Engineer: The target is lipid A 3-O-deacylase from Rhodobacterales.

Target sequence: MQIKPLLAALFLMTSPAVAGDLAPDYAVLPLASHHYGDWGEEDGDDFNEFNPGLMFTWAERAYGLNYTFGAYRDSRSDTSLHLSAAKMWDIGPQAQAGIVGAYIHSFGDGYTGFAPSLQVSYKSVFLNAATGYDDGIYGVISTGIIIPLGR

Starting minibinder sequence: NDFEEFYRDFFSALFDDDKDGLKRLLRRAARQLKEAIDEYGDPDAEIAYDVVLDALEALDAQD

A model of the two together, with the target as the first chain:
């Protein structure tokens, strides 16, 4: 139900009428994820690893951080919203590494939470790793495509 | 403890341009991925582990 305003906002963000600092610098296409480790007895076998979506990044805005907003199919096959801030360092030609702090909201079960993660990218491909910071071995690896939008 | 150290490094890297904080977080991620490889034999964790180690090597080469 509430997905139409999100789609309209995403469309306007890619419109030629959006100019200057309001235009996003990158499109982000999440594609897949993998949960590893001990996620509990019931949840570990049910994760959907195909997570297509569309997100947009405004680079080097407030506080010099990259901000990303968008939506994707989450690991429970529901739609989730993603809003994040990231700090990325150049580590080589066409390569960056950094950290991402994301707020995620699932339209399935209504979960809203903060997910810190690490990200490495090379050319158009990124790998993101959200690792547990509690006792135990668990985390999420995510991959996808980053597309420069020009200017 | 690990929780406090993680968030100290995370926010230092995010707000204070602390590249050493990023390196510490990458080393933590490498340890967790290595444990996943050793405990579960997870092939996707092997790929992620190699990527994290490559990023650390690249960062170390900048110093």
């Amino acid at each position: 139900m509430q997905i139409k305003p999100l789609l309209a906002a995403l469309f306007l963000m890619t419109s030629p009428a959006v100019a200057g600092d309001l235009a996003p610098d990158y499109a982000v296409l999440p594609l897949a994820s993998h949960h590893y480790g001990d996620w509990g007895e019931e949840d570990g076998d049910d994760f959907n690893e195909f997570n297509p979506g569309l997100m947009f990044t405004w680079a080097e805005r407030a506080y010099g951080l990259n901000y990303t907003f968008g939506a994707y199919r989450d690991s429970r096959s529901d739609t989730s919203l993603h809003l994040s801030a990231a700090k990325m360092w150049d580590i080589g030609p066409q390569a960056q590494a950094g950290i991402v702090g994301a707020y995620i909201h699932s339209f399935g079960d209504g979960y809203t939470g903060f997910a810190p993660s690490l990200q490495v990218s090379y050319k158009s491909v990124f790998l993101n790793a959200a690792t547990g910071y509690d006792d135990g071995i668990y985390g999420v690896i995510s991959t996808g495509i980053i597309i420069p939008l020009g200017r | 403890n690990d929780f406090e150290e993680f968030y100290r490094d995370f926010f230092s890297a995010l707000f204070d341009d602390d590249k050493d904080g990023l390196k510490r977080l990458l080393r933590r991620a490498a340890r967790q991925l290595k444990e996943a490889i050793d405990e579960y034999g997870d092939p996707d964790a092997e790929i992620a582990y190699d990527v994290v180690l490559d990023a650390l090597e690249a960062l170390d080469a900048q110093d």

All structures and binding effects here are computed, not measured, and may be mistaken.

The first candidate is L33F+A48L. Binder L33 in helix 2 rests against target Y36, and A48 in helix 3 against target L127 and I141. What happens?

Analyst: The pair is predicted to be severely damaging, and no reliable binding arrangement emerges. Both side chains stay hydrophobic but grow, so crowding at either site is a plausible cause.

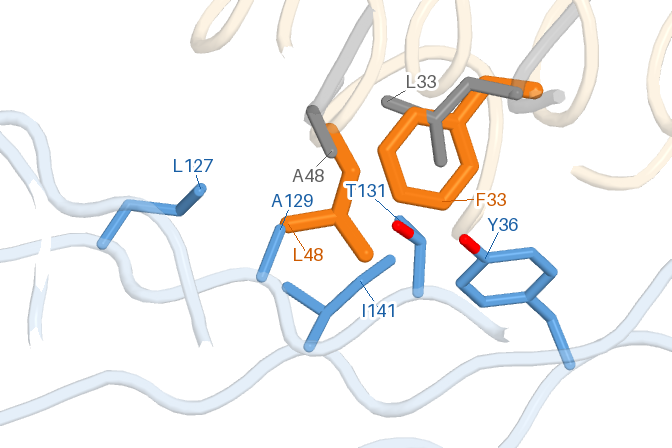
Binder L33F+A48L is overlaid on the baseline pose, with old side chains gray, new ones orange, and target residues including Y36, L127 and I141 blue. Only one of the repeated predictions is pictured each time, with dashes for its possible hydrogen bonds; the discussion ignores those that don't recur across predictions.

Engineer: What about F10G+L25I? F10 in helix 1 covers target I99, V100, G101, F114 and P116, while L25 in helix 2 meets target L118.

Analyst: This is predicted to be very damaging, leaving the binder's placement uncertain. Glycine removes a broad hydrophobic contact and tends to weaken helices, a likely explanation, though the branching of isoleucine could contribute.

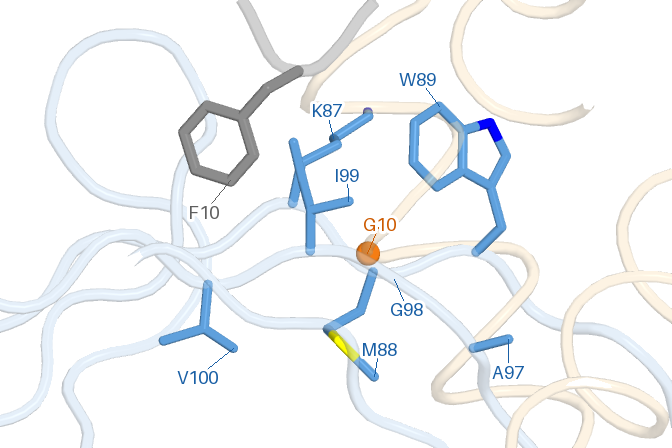
Binder F10G is overlaid on the baseline pose near target W89, I99 and V100.

Engineer: In F3L+L26F, F3 in helix 1 starts out grazing target Y133, and L26 in helix 2 grazing target L118. How does that fare?

Analyst: It is predicted to be strongly damaging, with no dependable complex. Such light contacts do not explain so large an effect.

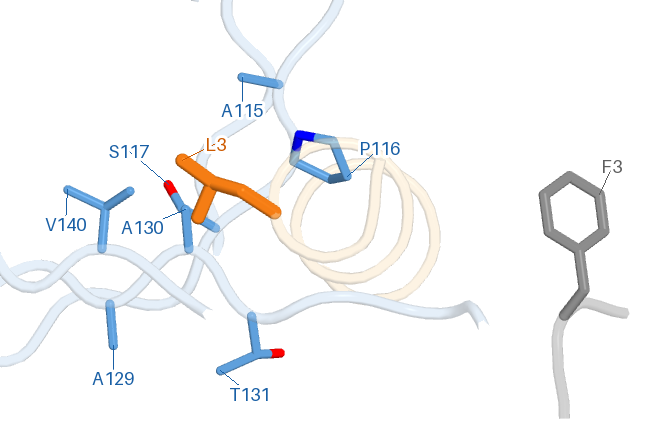
Binder F3L is superimposed on the baseline pose beside target P116, S117 and T131.

Engineer: And D2V+Q32L? D2 in helix 1 has no lasting target contact, while Q32 in helix 2 lies against target T131 and hydrogen-bonds to it.

Analyst: Together they are predicted to be highly damaging, and the binder has no clear position. Leucine's side chain cannot hydrogen-bond, which may matter, but losing an aspartate near the start of a helix could also destabilize the binder.

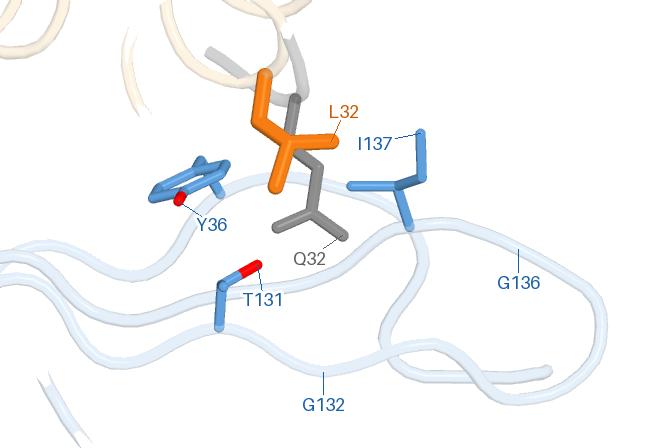
Binder Q32L is shown with target Y36, T131, G132, G136 and I137.

Engineer: Consider D17Y+L25W. Loop residue D17 forms a salt bridge with target K87 and a hydrogen bond with target W89, and L25 touches target L118.

Analyst: That combination is predicted to be severely damaging, with no trustworthy pose. Tyrosine gives up the charge pairing, and tryptophan may be too bulky beside target L118. Either could be responsible.

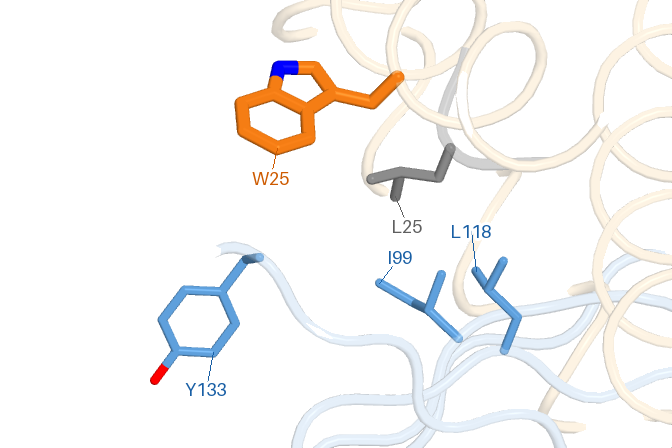
Binder L25W is laid over the baseline pose near target I99, L118 and Y133.

Engineer: What does F3I+R28F do? F3 only brushes target Y133, and R28 in helix 2 makes no persistent contact with the target.

Analyst: This candidate is predicted to be advantageous and becomes the baseline. I3 settles against target Y133, and F28 lightly touches target T131, G132 and Y133, although Q32 loses its packing against target T131. Nonpolar side chains seem to suit this target loop and its aromatic ring, but neither substitution can be credited alone.

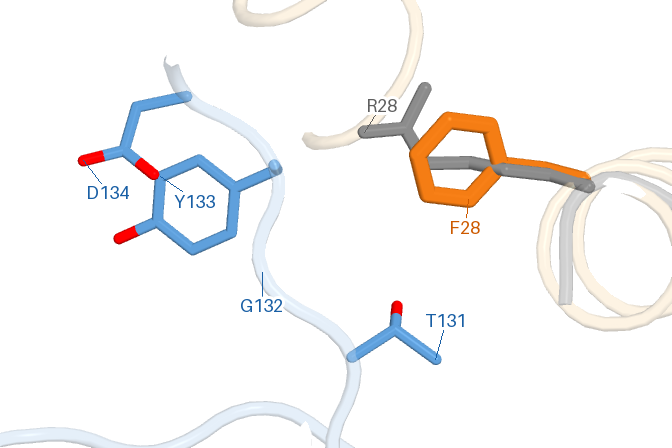
Binder R28F appears with target T131, G132, Y133 and D134.

Engineer: On that baseline, how about E39R+D44F? E39 in helix 2 has no stable target partner, while D44 in helix 3 sits against target H34 and hydrogen-bonds to it.

Analyst: These substitutions are predicted to be advantageous, and both join the baseline. F44 lies against target H34 without the hydrogen bond, R39 skims target I137, and Q32 gains a hydrogen bond to target T131. An aromatic ring may suit the histidine while avoiding the cost of burying a charge, though R39 could share the credit.

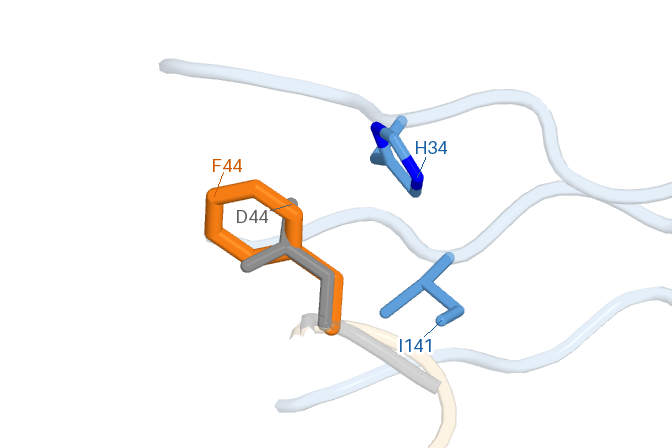
Binder D44F is drawn beside target H34 and I141.

Engineer: Take F10W+Q32L. F10 covers target I99 through G101, F114 and P116. Q32 now touches and hydrogen-bonds to target T131, and also bonds to the backbone of target G132 and G136.

Analyst: The change is predicted to be very damaging. W10 keeps the old contacts, reaches target S117 and hydrogen-bonds to the backbone of target V100 and S117. L32 trades its polar network for contact with target Y36 and I137, while binder L14 leaves target L65 and A86. Losing the glutamine's bonds may outweigh what tryptophan adds.

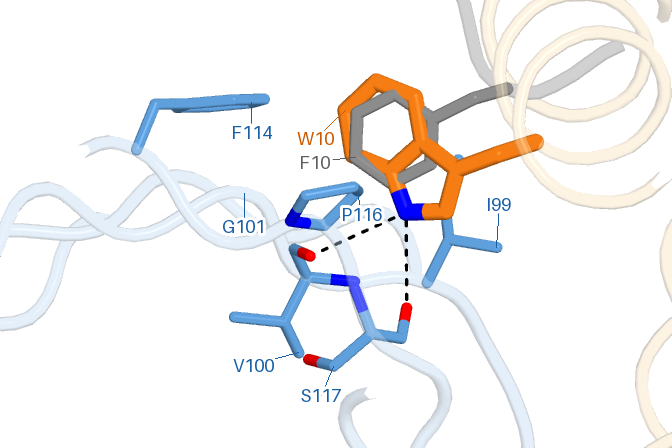
Binder F10W is shown among target I99, V100, G101, F114, P116 and S117.

Engineer: F28R+F44D restores two starting residues. In the baseline, F28 lies against target T131, G132 and Y133, and F44 against target H34. What follows?

Analyst: The reversal is predicted to be strongly damaging, and no convincing complex forms. Since I3 and R39 are still present, at least one of these phenylalanines appears important, perhaps because it covers the target's surface better than a charged side chain.

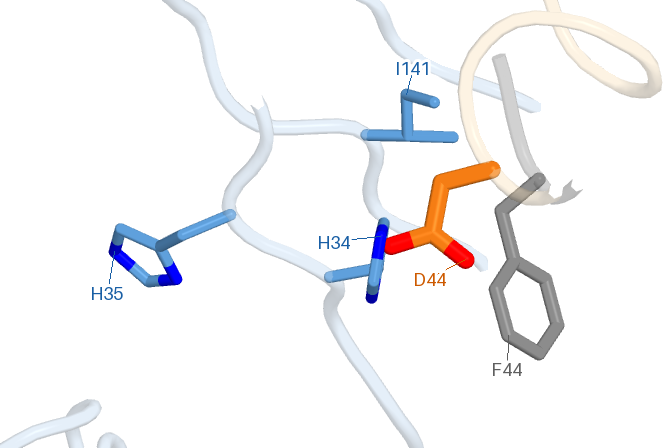
Binder F44D is overlaid on the baseline pose near target H34, H35 and I141.

Engineer: What of Y7M+Q62W? Y7 in helix 1 contacts target F114, P116 and Y133, hydrogen-bonding to that tyrosine. Q62 in helix 3 bonds to the backbone of target D90.

Analyst: This pair is predicted to be highly damaging, leaving the binding mode unresolved. Methionine has neither tyrosine's ring nor its hydroxyl, and tryptophan may not reproduce the glutamine's bond, so both sites could suffer.

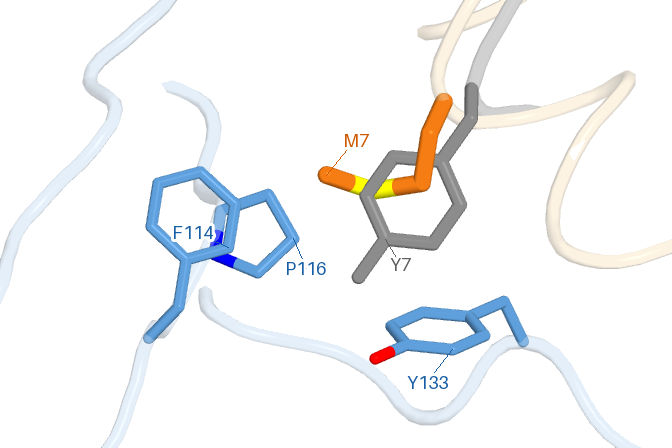
Binder Y7M is superimposed on the baseline pose with target F114, P116 and Y133.

Engineer: How does L14D+A36Y compare? L14 in helix 1 touches target L65, A86 and I99, and binder A36 in helix 2 faces target Y36.

Analyst: It is predicted to be severely damaging, without a reliable placement. Aspartate would put a charge into a hydrophobic patch, and the new tyrosine may not fit where alanine sits.

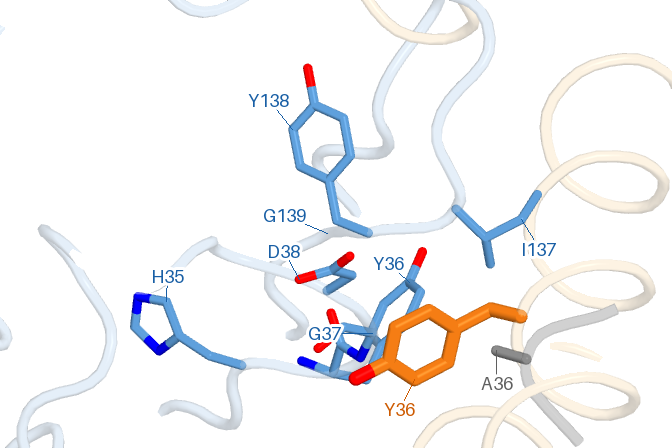
Binder A36Y is laid over the baseline pose near target Y36, G37 and I137.

Engineer: And L22Y+Q62I? L22 in helix 2 nestles against target W89, A97 and G98, while Q62 bonds to the backbone of target D90.

Analyst: These are predicted to be very damaging together, and no pose is well supported. Tyrosine may be too large or polar for the leucine's site, and isoleucine's side chain cannot keep the hydrogen bond.

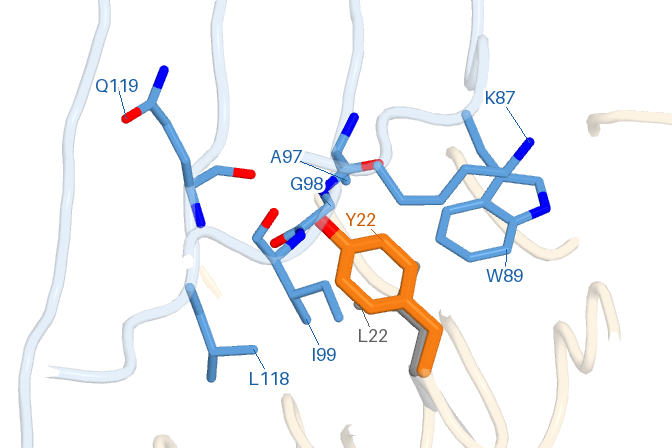
Binder L22Y is overlaid on the baseline pose beside target W89, A97 and G98.

Engineer: Consider F10W+Y40Q. F10 occupies the patch around target I99, F114 and P116, and Y40 in helix 2 leans on target G37 and I137.

Analyst: This candidate is predicted to be tolerated, about level with the baseline, which stays unchanged. W10 keeps its patch and hydrogen-bonds to the backbone of target V100 and S117, but Q40 has no lasting contact. Other contacts shift, with binder A13 gaining a backbone hydrogen bond to target K87 and binder F15 leaving target L65. Gains and losses may cancel. The result also suggests that Q32L is the main liability in F10W+Q32L.

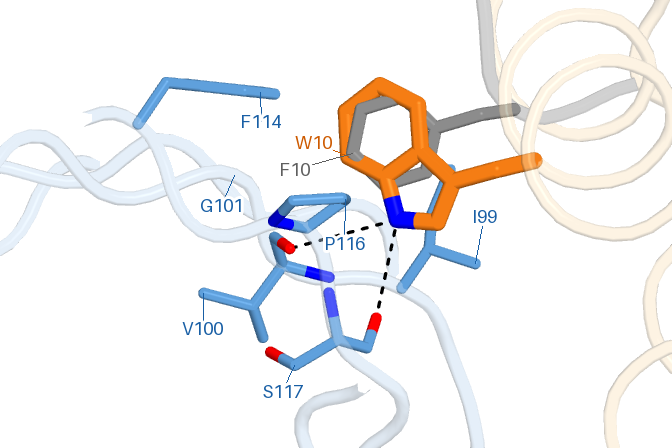
Binder F10W appears with target I99, V100, G101, F114, P116 and S117.

Engineer: What happens with A36E+V51A? Binder A36 touches target Y36, and V51 in helix 3 touches target V120.

Analyst: The combination is predicted to be strongly damaging. E36 still meets target Y36, but A51 hardly reaches target V120. Binder L26 also loses target L118, and binder F28 loses target T131. Thinner hydrophobic packing, a charge at a close contact, or both could account for it.

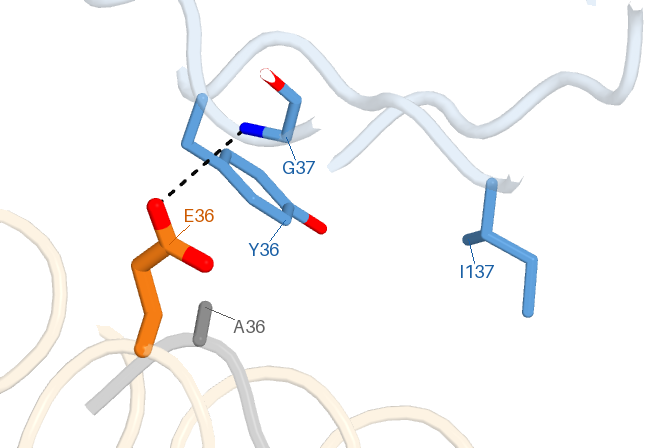
Binder A36E is drawn with target Y36, G37 and I137.

Engineer: How about F28G+Q62Y? F28 covers target T131, G132 and Y133, and Q62 has its bond to the backbone of target D90.

Analyst: That is predicted to be highly damaging, with the binder's position left in doubt. Glycine removes the ring and may loosen helix 2. However, every candidate replacing Q62 so far fares badly, always alongside another substitution, so the blame remains unsettled.

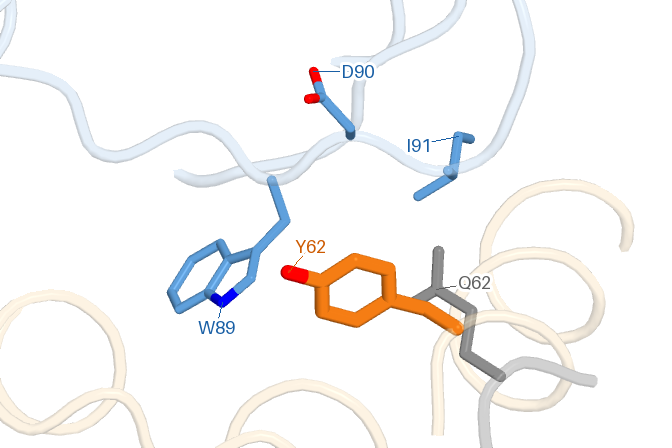
Binder Q62Y is superimposed on the baseline pose near target W89, D90 and I91.

Engineer: K19R+L25M changes helix 2, where K19 rests on target W89 and L25 on target L118. What is the effect?

Analyst: It is predicted to be damaging, though less so than the other setbacks. R19 keeps target W89, and M25 touches target I99 as well as L118. Meanwhile, target T131 loses its packing with binder F28 and its hydrogen bond with binder Q32. Even conservative substitutions may shift this helix enough to disturb contacts farther along.

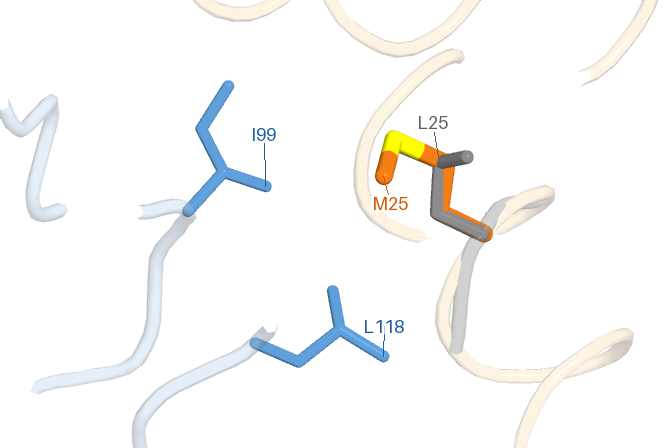
Binder L25M is shown beside target I99 and L118.

Engineer: And A13V+A55Y? A13 in helix 1 sits against target I99, while A55 in helix 3 just brushes target I91, A97 and V120.

Analyst: The pair is predicted to be severely damaging. The binder adopts a different pose, with V13 against target V125 and Y55 against target I147 and P148. One or both larger side chains probably cannot fit the original arrangement.

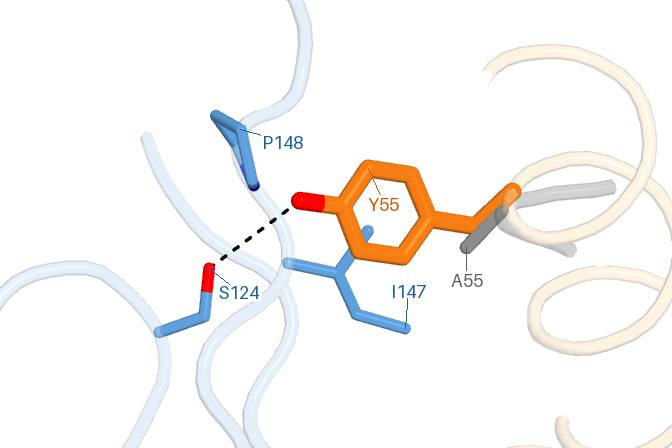
Binder A55Y is shown near target S124, I147 and P148, with the baseline binder overlaid on the candidate's pose.

Engineer: Which design comes out best overall?

Analyst: The baseline carrying F3I+R28F+E39R+D44F is predicted to be highly advantageous relative to the start, and its interface is modelled with confidence.

Final sequence: NDIEEFYRDFFSALFDDDKDGLKRLLRFAARQLKEAIDRYGDPFAEIAYDVVLDALEALDAQD

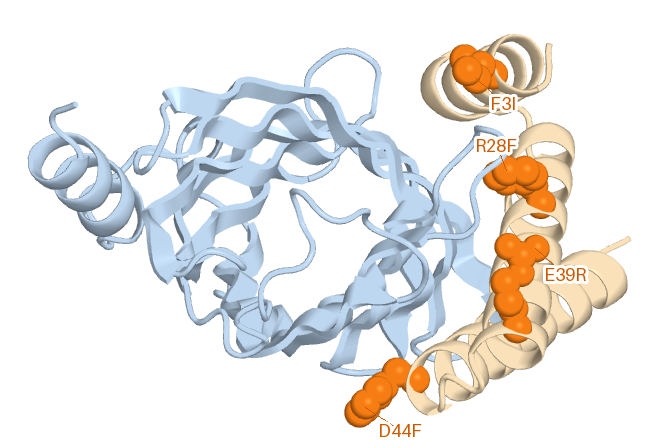
The whole final complex shows the target in pale blue and the binder in pale orange, with the side chains changed by F3I+R28F+E39R+D44F as orange spheres.

Engineer: What does this target want from a binder?

Analyst: The predictions favor broad hydrophobic coverage of its strands. Aromatic binder residues Y7 and F10 cover the area around target F114 and P116, while binder L14, L22, L25 and V51 supply aliphatic contacts with target L65, W89, L118 and V120, respectively. They also favor binder I3 and F28 near target Y133, and binder F44 against target H34, accompanied by R39.

The polar binder contacts to preserve are Q32 with target T131 and the neighboring loop backbone, D17 with target K87 and W89, and possibly Q62 with the backbone of target D90.

The predictions favor keeping binder positions 13, 36, 48 and 55 small, and avoiding aromatics at 22, 25, 26 and 33, negative charge at 14 or 36, and glycine at 10 or 28. Position 10 appears able to accept tryptophan. Because all substitutions come in pairs, each single-position preference remains an inference.